# Side-chain preferences of a nanobody against a BRCT domain of PAX-interacting protein 1

The surface covered by this nanobody is a largely helical face of a BRCT domain from bovine PAX-interacting protein 1. Two stretches of the target chain come together there, presenting aliphatic and aromatic side chains alongside polar and acidic ones. All structures and outcomes described here are computed, and none has been checked by experiment.

Target sequence: ESCQIFFGITACLSQVSPEDRSALWAMLTFHGGGCQLNLNRKCTHLVVPEPKGEKYECALRRASIKIVTPDWVLDCISEKTRKDEALYHP

Starting nanobody: EVQLVESGGGLVQPGRSLTLSCAASGFTVSRSLMGWYRQAPGKQRELVALIFKRATSYADSVKGRFTISRDNAKNSIYLQMNSLRPEDTALYYCAKVDDDPDYVGFGEGAYWGQGTQVTVSS

A model of the two together, with the target as the first chain:
Amino acid sequence: ESCQIFFGITACLSQVSPEDRSALWAMLTFHGGGCQLNLNRKCTHLVVPEPKGEKYECALRRASIKIVTPDWVLDCISEKTRKDEALYHP
Amino acid sequence: EVQLVESGGGLVQPGRSLTLSCAASGFTVSRSLMGWYRQAPGKQRELVALIFKRATSYADSVKGRFTISRDNAKNSIYLQMNSLRPEDTALYYCAKVDDDPDYVGFGEGAYWGQGTQVTVSS
């Protein structure tokens, strides 16, 4: 039930430390989401701490991809609900 | 050297509460993904709860009954177990979860304590 917070999402993680990437990956997948390293057509979300870099610029050109900071992931889990991605744009 | 020492297990009656503790050394708990796992006789080890920064996660079987928490000053995590049931009987392990995304299987590369036994029986 509540472990499906990220149902239907596929997140690409960018520019996070290796340890934070591992933790975010585990928590996203535990709550029903998919994760990958590549930004491609399967992605619904880019998780990136700063508004720069090639993946960020690519995601800006694609209306189908939501861009959020890692805080989006943490807040969704801690508040047990999917937060509005627009509030977490880097 | 990474070390994890669990404590607080015991024999309790159904419906009662128990608090497990895990003291960690060799790394900083507040910067790590930490978890509680359990293994009942004849079953595979299963995840019970996770904590990373402000985010906590729970297996469906324990939601609403168990609470994971962290004390950064003591470099420790805890599992508060309320409304215990016989099915909660297991050896409970504290873990530093180190799941490399290039690695197969959750829990690969994790560091484990020796476990603390919880037995729920009338």
């Amino acid at each position: 039930e509540s472990c499906q917070i990220f149902f239907g999402i596929t997140a690409c993680l960018s520019q996070v430390s290796p340890e934070d990437r591992s933790a975010l990956w585990a928590m996203l997948t535990f709550h029903g989401g998919g994760c990958q390293l590549n930004l491609n057509r399967k992605c619904t979300h880019l998780v990136v701490p700063e508004p720069k870099g090639e993946k960020y610029e690519c995601a800006l050109r694609r209306a189908s991809i939501k861009i959020v900071t890692p805080d989006w992931v943490l807040d969704c889990i801690s508040e047990k609900t999917r937060k509005d991605e627009a509030l977490y744009h880097p | 050297e990474v070390q994890l020492v669990e404590s607080g297990g015991g024999l309790v009656q159904p419906g009662r509460s128990l608090t497990l503790s895990c003291a960690a050394s060799g790394f900083t708990v507040s910067r790590s993904l930490m978890g509680w796992y359990r293994q009942a006789p004849g079953k595979q080890r299963e995840l019970v709860a996770l904590i990373f920064k402000r985010a906590t996660s729970y297996a469906d079987s324990v939601k609403g009954r168990f609470t994971i928490s962290r004390d950064n000053a003591k470099n420790s995590i805890y599992l508060q177990m309320n409304s215990l049931r016989p099915e909660d009987t297991a050896l409970y392990y504290c873990a530093k979860v180190d799941d490399d995304p290039d690695y197969v299987g959750f829990g690969e590369g994790a560091y484990w304590g020796q476990g603390t036994q919880v037995t729920v029986s009338s």

Residues are numbered sequentially along each chain, without an antibody scheme. In the starting complex, the binder's CDR1 and CDR2 loops cover target Ala23 and Met27, CDR2 also reaches the helix carrying Asp71, Leu74 and Asp75, and CDR3 lies by Ser22 and Trp25. Each variant is compared with its parent, the best design up to that point.

## CDR3 and the margins of the site

The CDR3 mutation D102E leaves the ranking about where it was. Binder Asp102 has no steady contact with the target, whereas the longer glutamate reaches target Phe30. Binder Leu50 also meets that ring, and binder Arg54 gains a hydrogen bond to the backbone of target Asp71. These additions bring no evident advantage, and the parent is kept.

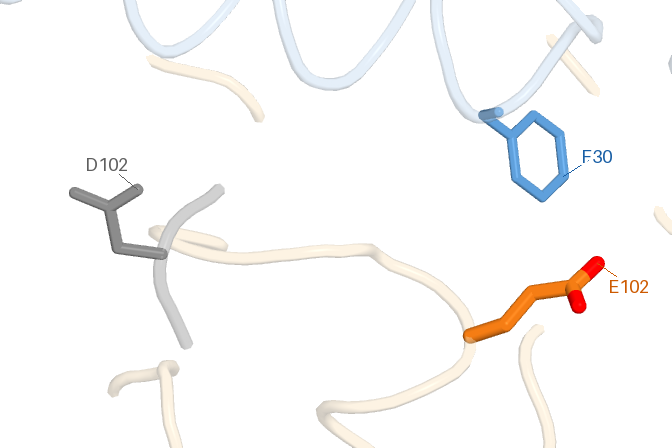
D102E beside target Phe30, with the old binder laid onto the new pose, the old side chain in gray, the new one in orange and the target in blue. Here and below, any dashes link polar atoms that lie close in one sampled model; the description keeps to bonds found in a majority of the models.

P101Y, one position earlier in CDR3, is predicted to be harmless but of no benefit. The proline rests against target Trp25; tyrosine keeps that contact and adds target Ser22, while the bond from binder Arg54 to the target backbone appears again. The position seems to have room for a large ring without needing one, and Pro101 stays.

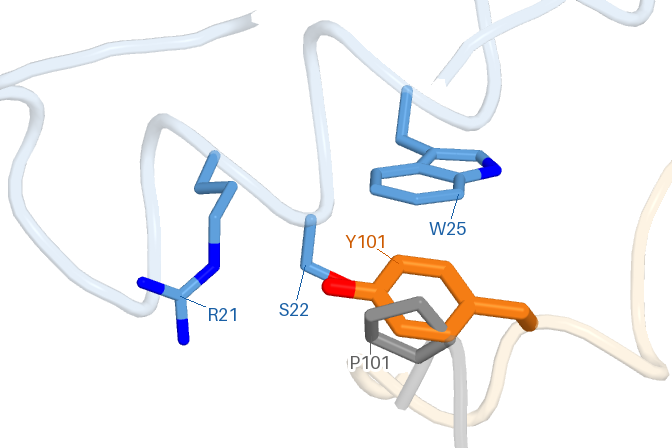
P101Y with target Arg21, Ser22 and Trp25, the old binder superposed on the new pose.

With A59F in CDR2, predicted affinity is essentially unchanged. Alanine and phenylalanine alike only graze target Phe30, so the added ring finds no close aromatic pairing. Binder Phe106 does come against Phe30, to no apparent effect, and the mutation is not carried forward.

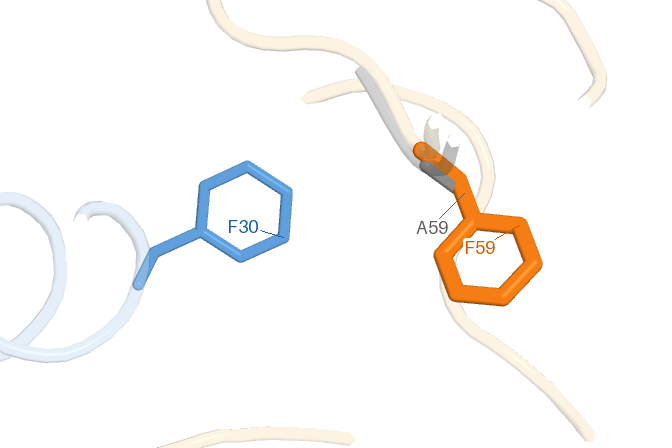
A59F near target Phe30.

A variant combining R31K in CDR1 with D98S in CDR3 ranks higher and becomes the parent. Both before and after, position 31 only brushes target Glu19 and position 98 only brushes target Ser22. Binder Arg54 gains its hydrogen bond to the backbone of target Asp71, but that also happens in two neutral variants, so the contacts do not explain the gain. Removing a negative charge near an acidic part of the target may help, although neither mutation can be credited alone.

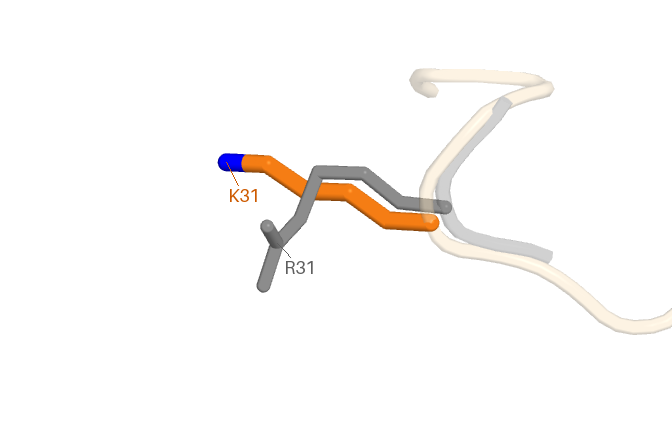
R31K, with no target residue near enough to be drawn.

The predicted effect of V104E, in CDR3, is negative. In the new parent, binder Val104 lies against target Trp25, whereas glutamate holds no steady contact. A hydrogen bond from binder Lys63 to target Ser2 is lost as well. A compact nonpolar side chain probably suits the indole surface better than a carboxylate that prefers water, and valine is retained.

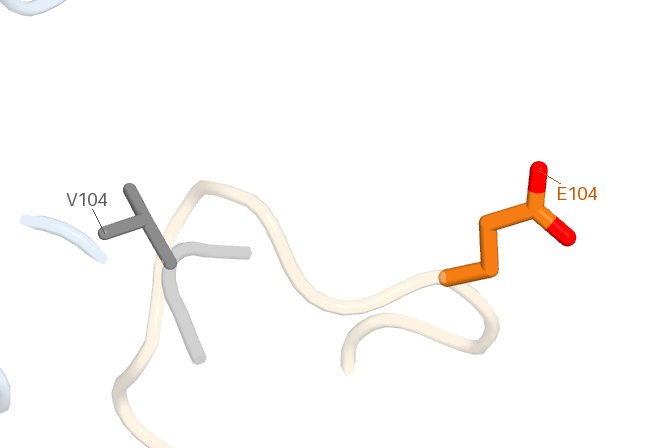
V104E, with the old binder laid onto the new pose and no target residue within drawing range.

## CDR1 and CDR2 against the target helices

The modelled interaction gets weaker with S57T in CDR2. Binder Ser57 touches target Phe30 and hydrogen-bonds to target His31; threonine preserves both interactions and adds packing against His31. Since no contact is lost, the cause is uncertain, but the branched side chain may be awkward to fit so close to the helix. The parent is unchanged.

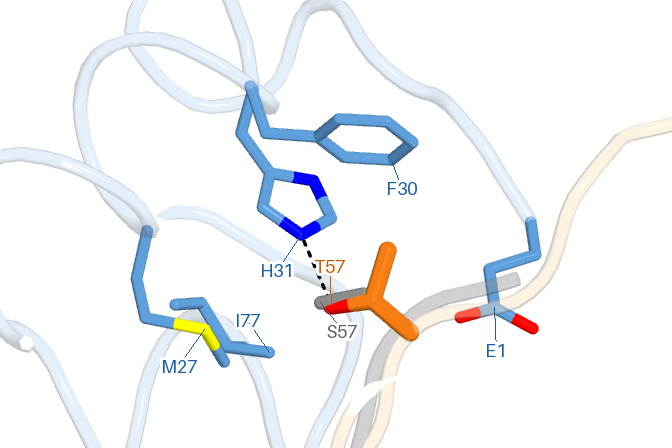
S57T among target Glu1, Met27, Phe30, His31 and Ile77.

L33W, in CDR1, ranks far lower and is set aside. The parent's leucine sits against target Ala23, and with tryptophan the binder can no longer be placed with confidence. Alanine allows a partner to approach the helix closely, so a bulky indole plausibly disrupts a fit that leucine satisfies.

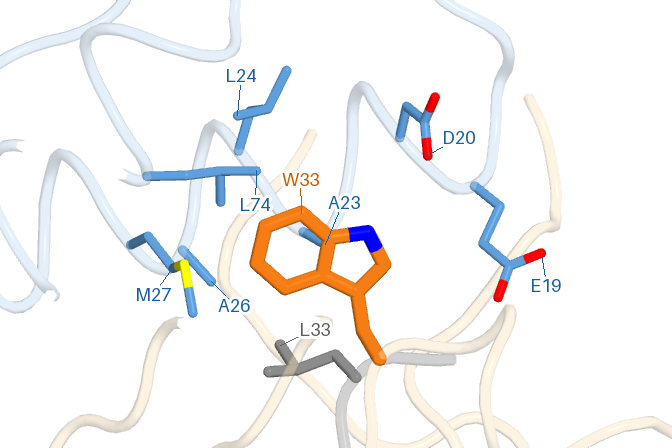
L33W with target Ala23 and surrounding residues, including Glu19, Ala26 and Met27.

Together, F52M in CDR2 and S98G in CDR3 are predicted to be very harmful. Binder Phe52 contacts target Asp20, Ala23, Leu24 and Leu74, bridging the two helices, while binder Ser98 only skims target Ser22. The double variant yields no reliable binding geometry and is dropped. Replacing a broad, rigid ring with a flexible chain is a likely cause, but glycine could also unsettle CDR3, and the two effects cannot be separated.

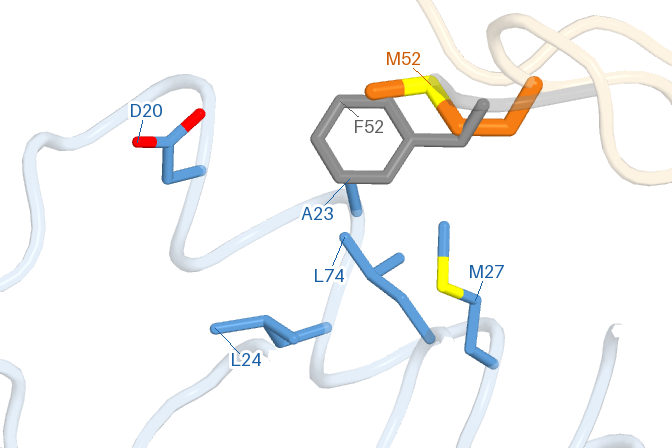
F52M with target Asp20, Ala23, Leu24, Met27 and Leu74.

Predicted affinity is far lower with L33K in CDR1. The leucine's contact with target Ala23 gives way to a complex too uncertain to interpret. Lysine is slimmer than tryptophan but would bring a charge onto a nonpolar patch. Taken together, the two substitutions suggest that this position needs both moderate size and hydrophobicity, and Leu33 remains.

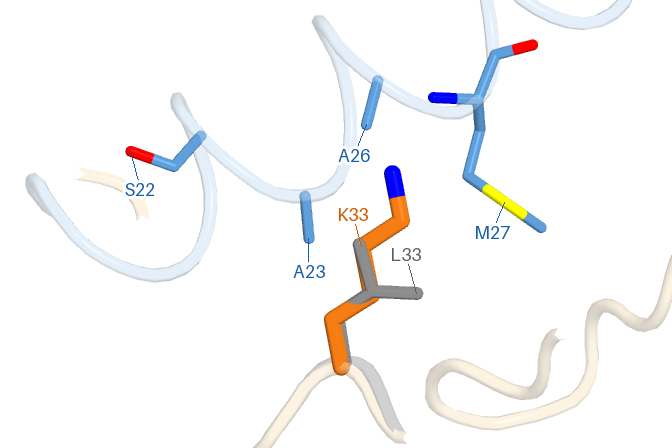
L33K laid onto the earlier design's pose, with target Ser22, Ala23, Ala26 and Met27.

R54N, in CDR2, has a strongly negative predicted effect. In the parent, the arginine forms salt bridges with target Asp71 and Asp75, hydrogen-bonds to the Asp71 backbone and lies along Leu74. No trustworthy arrangement emerges with asparagine. Being short and neutral, it presumably cannot replace either the reach or the charge of arginine, which is kept.

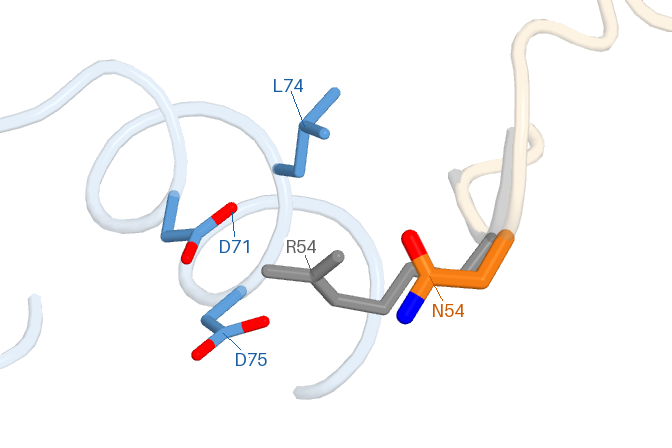
R54N opposite target Asp71, Leu74 and Asp75.

The CDR2 mutation S57G makes the modelled interaction stronger and is carried forward. Glycine gives up the serine's hydrogen bond to target His31 and has only glancing contact with Phe30 and His31. Instead, the backbone of binder Thr56 bonds to His31. Binder Arg54 gains contact with target Ser78 while losing its bond to the Asp71 backbone, and binder Lys63 loses its bond to target Ser2. The order of glycine, then serine, then threonine suggests that less bulk here lets the loop settle more favorably.

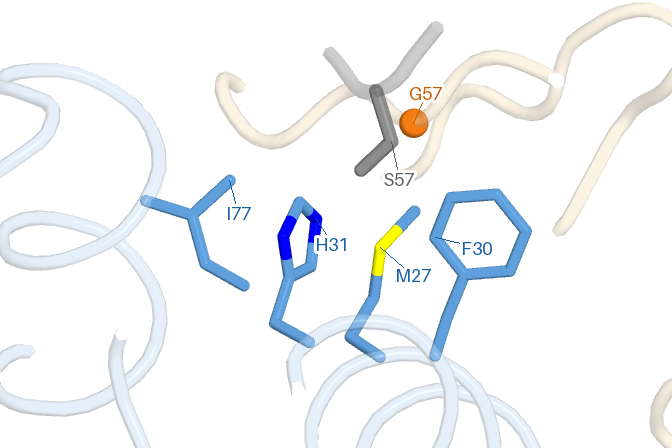
S57G with target Met27, Phe30, His31 and Ile77.

S32R, in CDR1, ranks about level with this new parent. Binder Ser32 has no steady partner in the parent, and arginine extends to lie against target Glu19. Despite the opposite charges, no salt bridge is seen, which may be why nothing is gained. Binder Lys63 also touches target Glu1, and the mutation is not adopted.

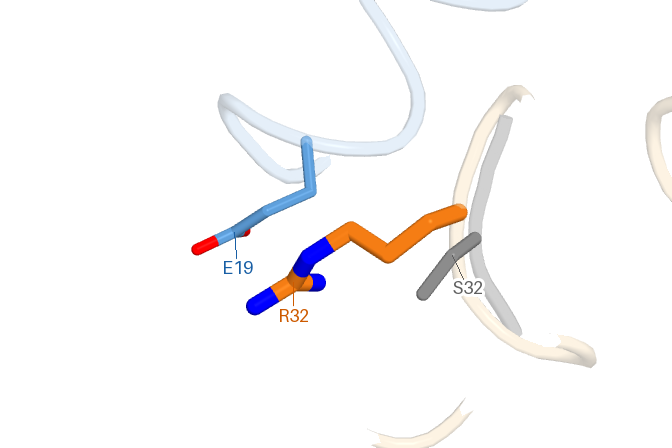
S32R beside target Glu19.

R54K, back in CDR2, is predicted to be harmful. Lysine preserves the arginine's contacts with target Leu74 and Ser78 and its salt bridge to Asp75, but not the one to Asp71. Positive charge alone therefore seems insufficient: the broad guanidinium group can engage both aspartates, whereas the amine here serves only one. Arg54 stays in place.

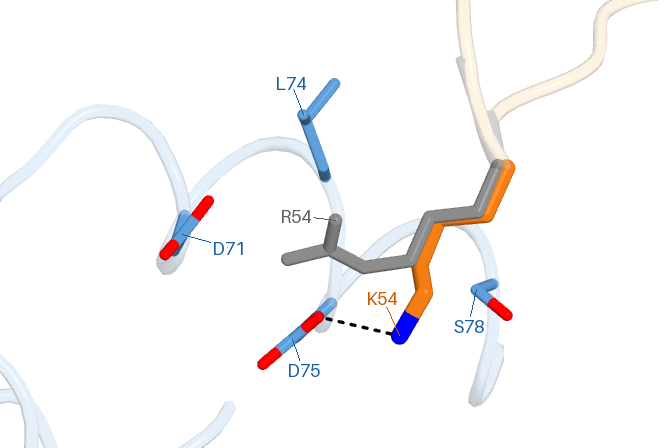
R54K with target Asp71, Leu74, Asp75 and Ser78.

## The base of CDR3

With V97G, near the start of CDR3, the design ranks far higher and becomes the parent. Neither valine nor glycine makes steady contact with the target, so the effect appears indirect. New contacts arise in all three loops: binder Leu33 with target Ala26, binder Leu50 with target Met27, and binder Pro101 with target Pro18. Removing a branched side chain may free space or backbone angles that let the loops seat more closely.

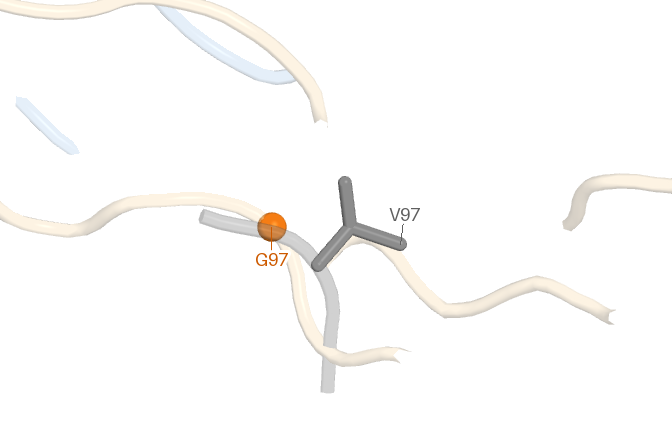
V97G, with no target residue close enough to appear.

## CDR2 and the CDR1 rim

G57S, which returns serine to this CDR2 position, lowers predicted affinity. Where glycine made only light contact, serine again touches target Phe30 and hydrogen-bonds to His31, and binder Arg54 gains a backbone hydrogen bond with target Ser78. However, binder Leu33 loses target Ala26, and binder Leu50 loses target Met27 and Phe30. The local hydrogen bond seems to come at the expense of wider nonpolar packing, and glycine is retained.

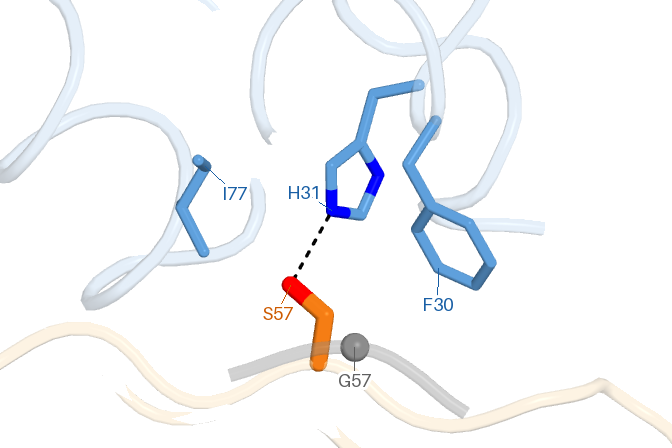
G57S with target Phe30, His31 and Ile77.

Pairing K31Y in CDR1 with R54Y in CDR2 weakens the modelled interaction. Position 31 stays peripheral, with lysine grazing target Glu19 and Asp20 and tyrosine only Glu19. Binder Tyr54 lies against target Leu74, Asp75 and Ser78, with a hydrogen bond to Asp75 and a backbone hydrogen bond to Ser78, but the salt bridges are gone.

Elsewhere, binder Leu50 gains target Ala26, while binder Phe52, Ala55 and Thr56 lose their respective links to target Leu24, Met27 and His31. Loss of the salt bridges would fit the other results at position 54, though a contribution from K31Y cannot be excluded. Neither mutation is kept.

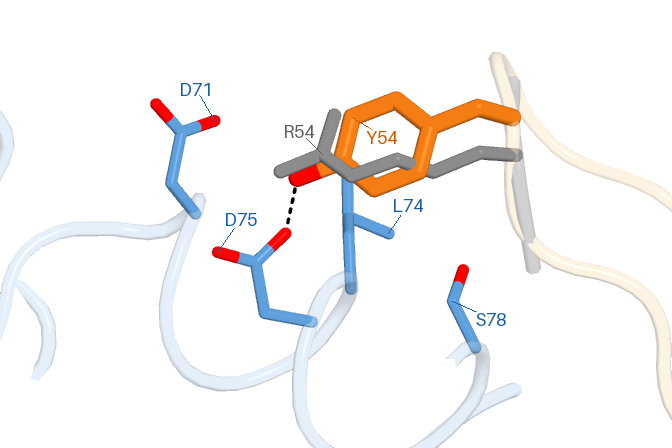
R54Y with target Asp71, Leu74, Asp75 and Ser78.

The predicted effect of T56I, in CDR2, is roughly neutral. The threonine's backbone hydrogen bond to target His31 is replaced by faint contacts with target Met27, His31 and Ile77. That bond thus appears dispensable in this parent, and may not be the whole reason for the benefit of S57G. Thr56 is left as it is.

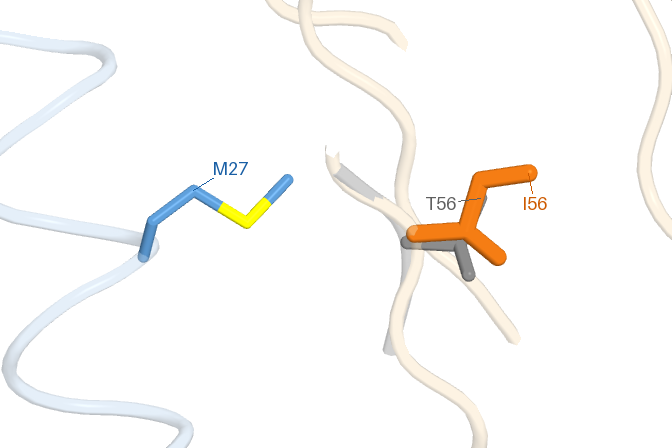
T56I near target Met27.

## The interface as a whole

The best design carries R31K, S57G, V97G and D98S. It ranks far higher than the starting nanobody, and its interface is predicted with confidence.

Final nanobody: EVQLVESGGGLVQPGRSLTLSCAASGFTVSKSLMGWYRQAPGKQRELVALIFKRATGYADSVKGRFTISRDNAKNSIYLQMNSLRPEDTALYYCAKGSDDPDYVGFGEGAYWGQGTQVTVSS

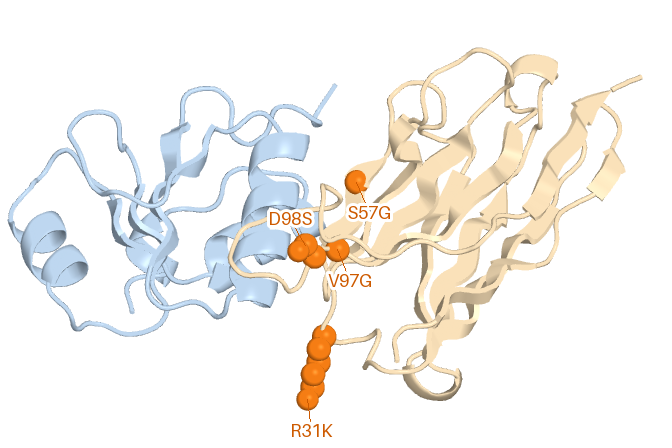
The whole final complex, with the target in pale blue, the binder in pale orange and the side chains that differ from the start as orange spheres.

The predictions favor a binder that covers the nonpolar center of this surface with closely fitting hydrophobic side chains. Binder Leu33 meets target Ala23 and Ala26, and binder Phe52 spans target Ala23, Leu24, Met27 and Leu74. Binder Leu47, Leu50 and Ala55, which are not varied, extend this cover across target Met27, Phe30 and Ile77. Beside the patch, arginine is the preferred residue at binder position 54, where it pairs with both target Asp71 and Asp75. In CDR3, a nonpolar residue such as Val104 suits target Trp25.

Glycine is favored at binder positions 57 and 97, apparently because it lets other residues pack well, and Lys31 and Ser98 are supported only as a pair. The larger side chains tried at binder positions 32, 56, 59, 101 and 102 make little difference. On the binder, the predictions advise against great bulk or charge at 33, loss of the paired salt bridges at 54, serine or threonine at 57, an acid at 104, and the combination of methionine at 52 with glycine at 98.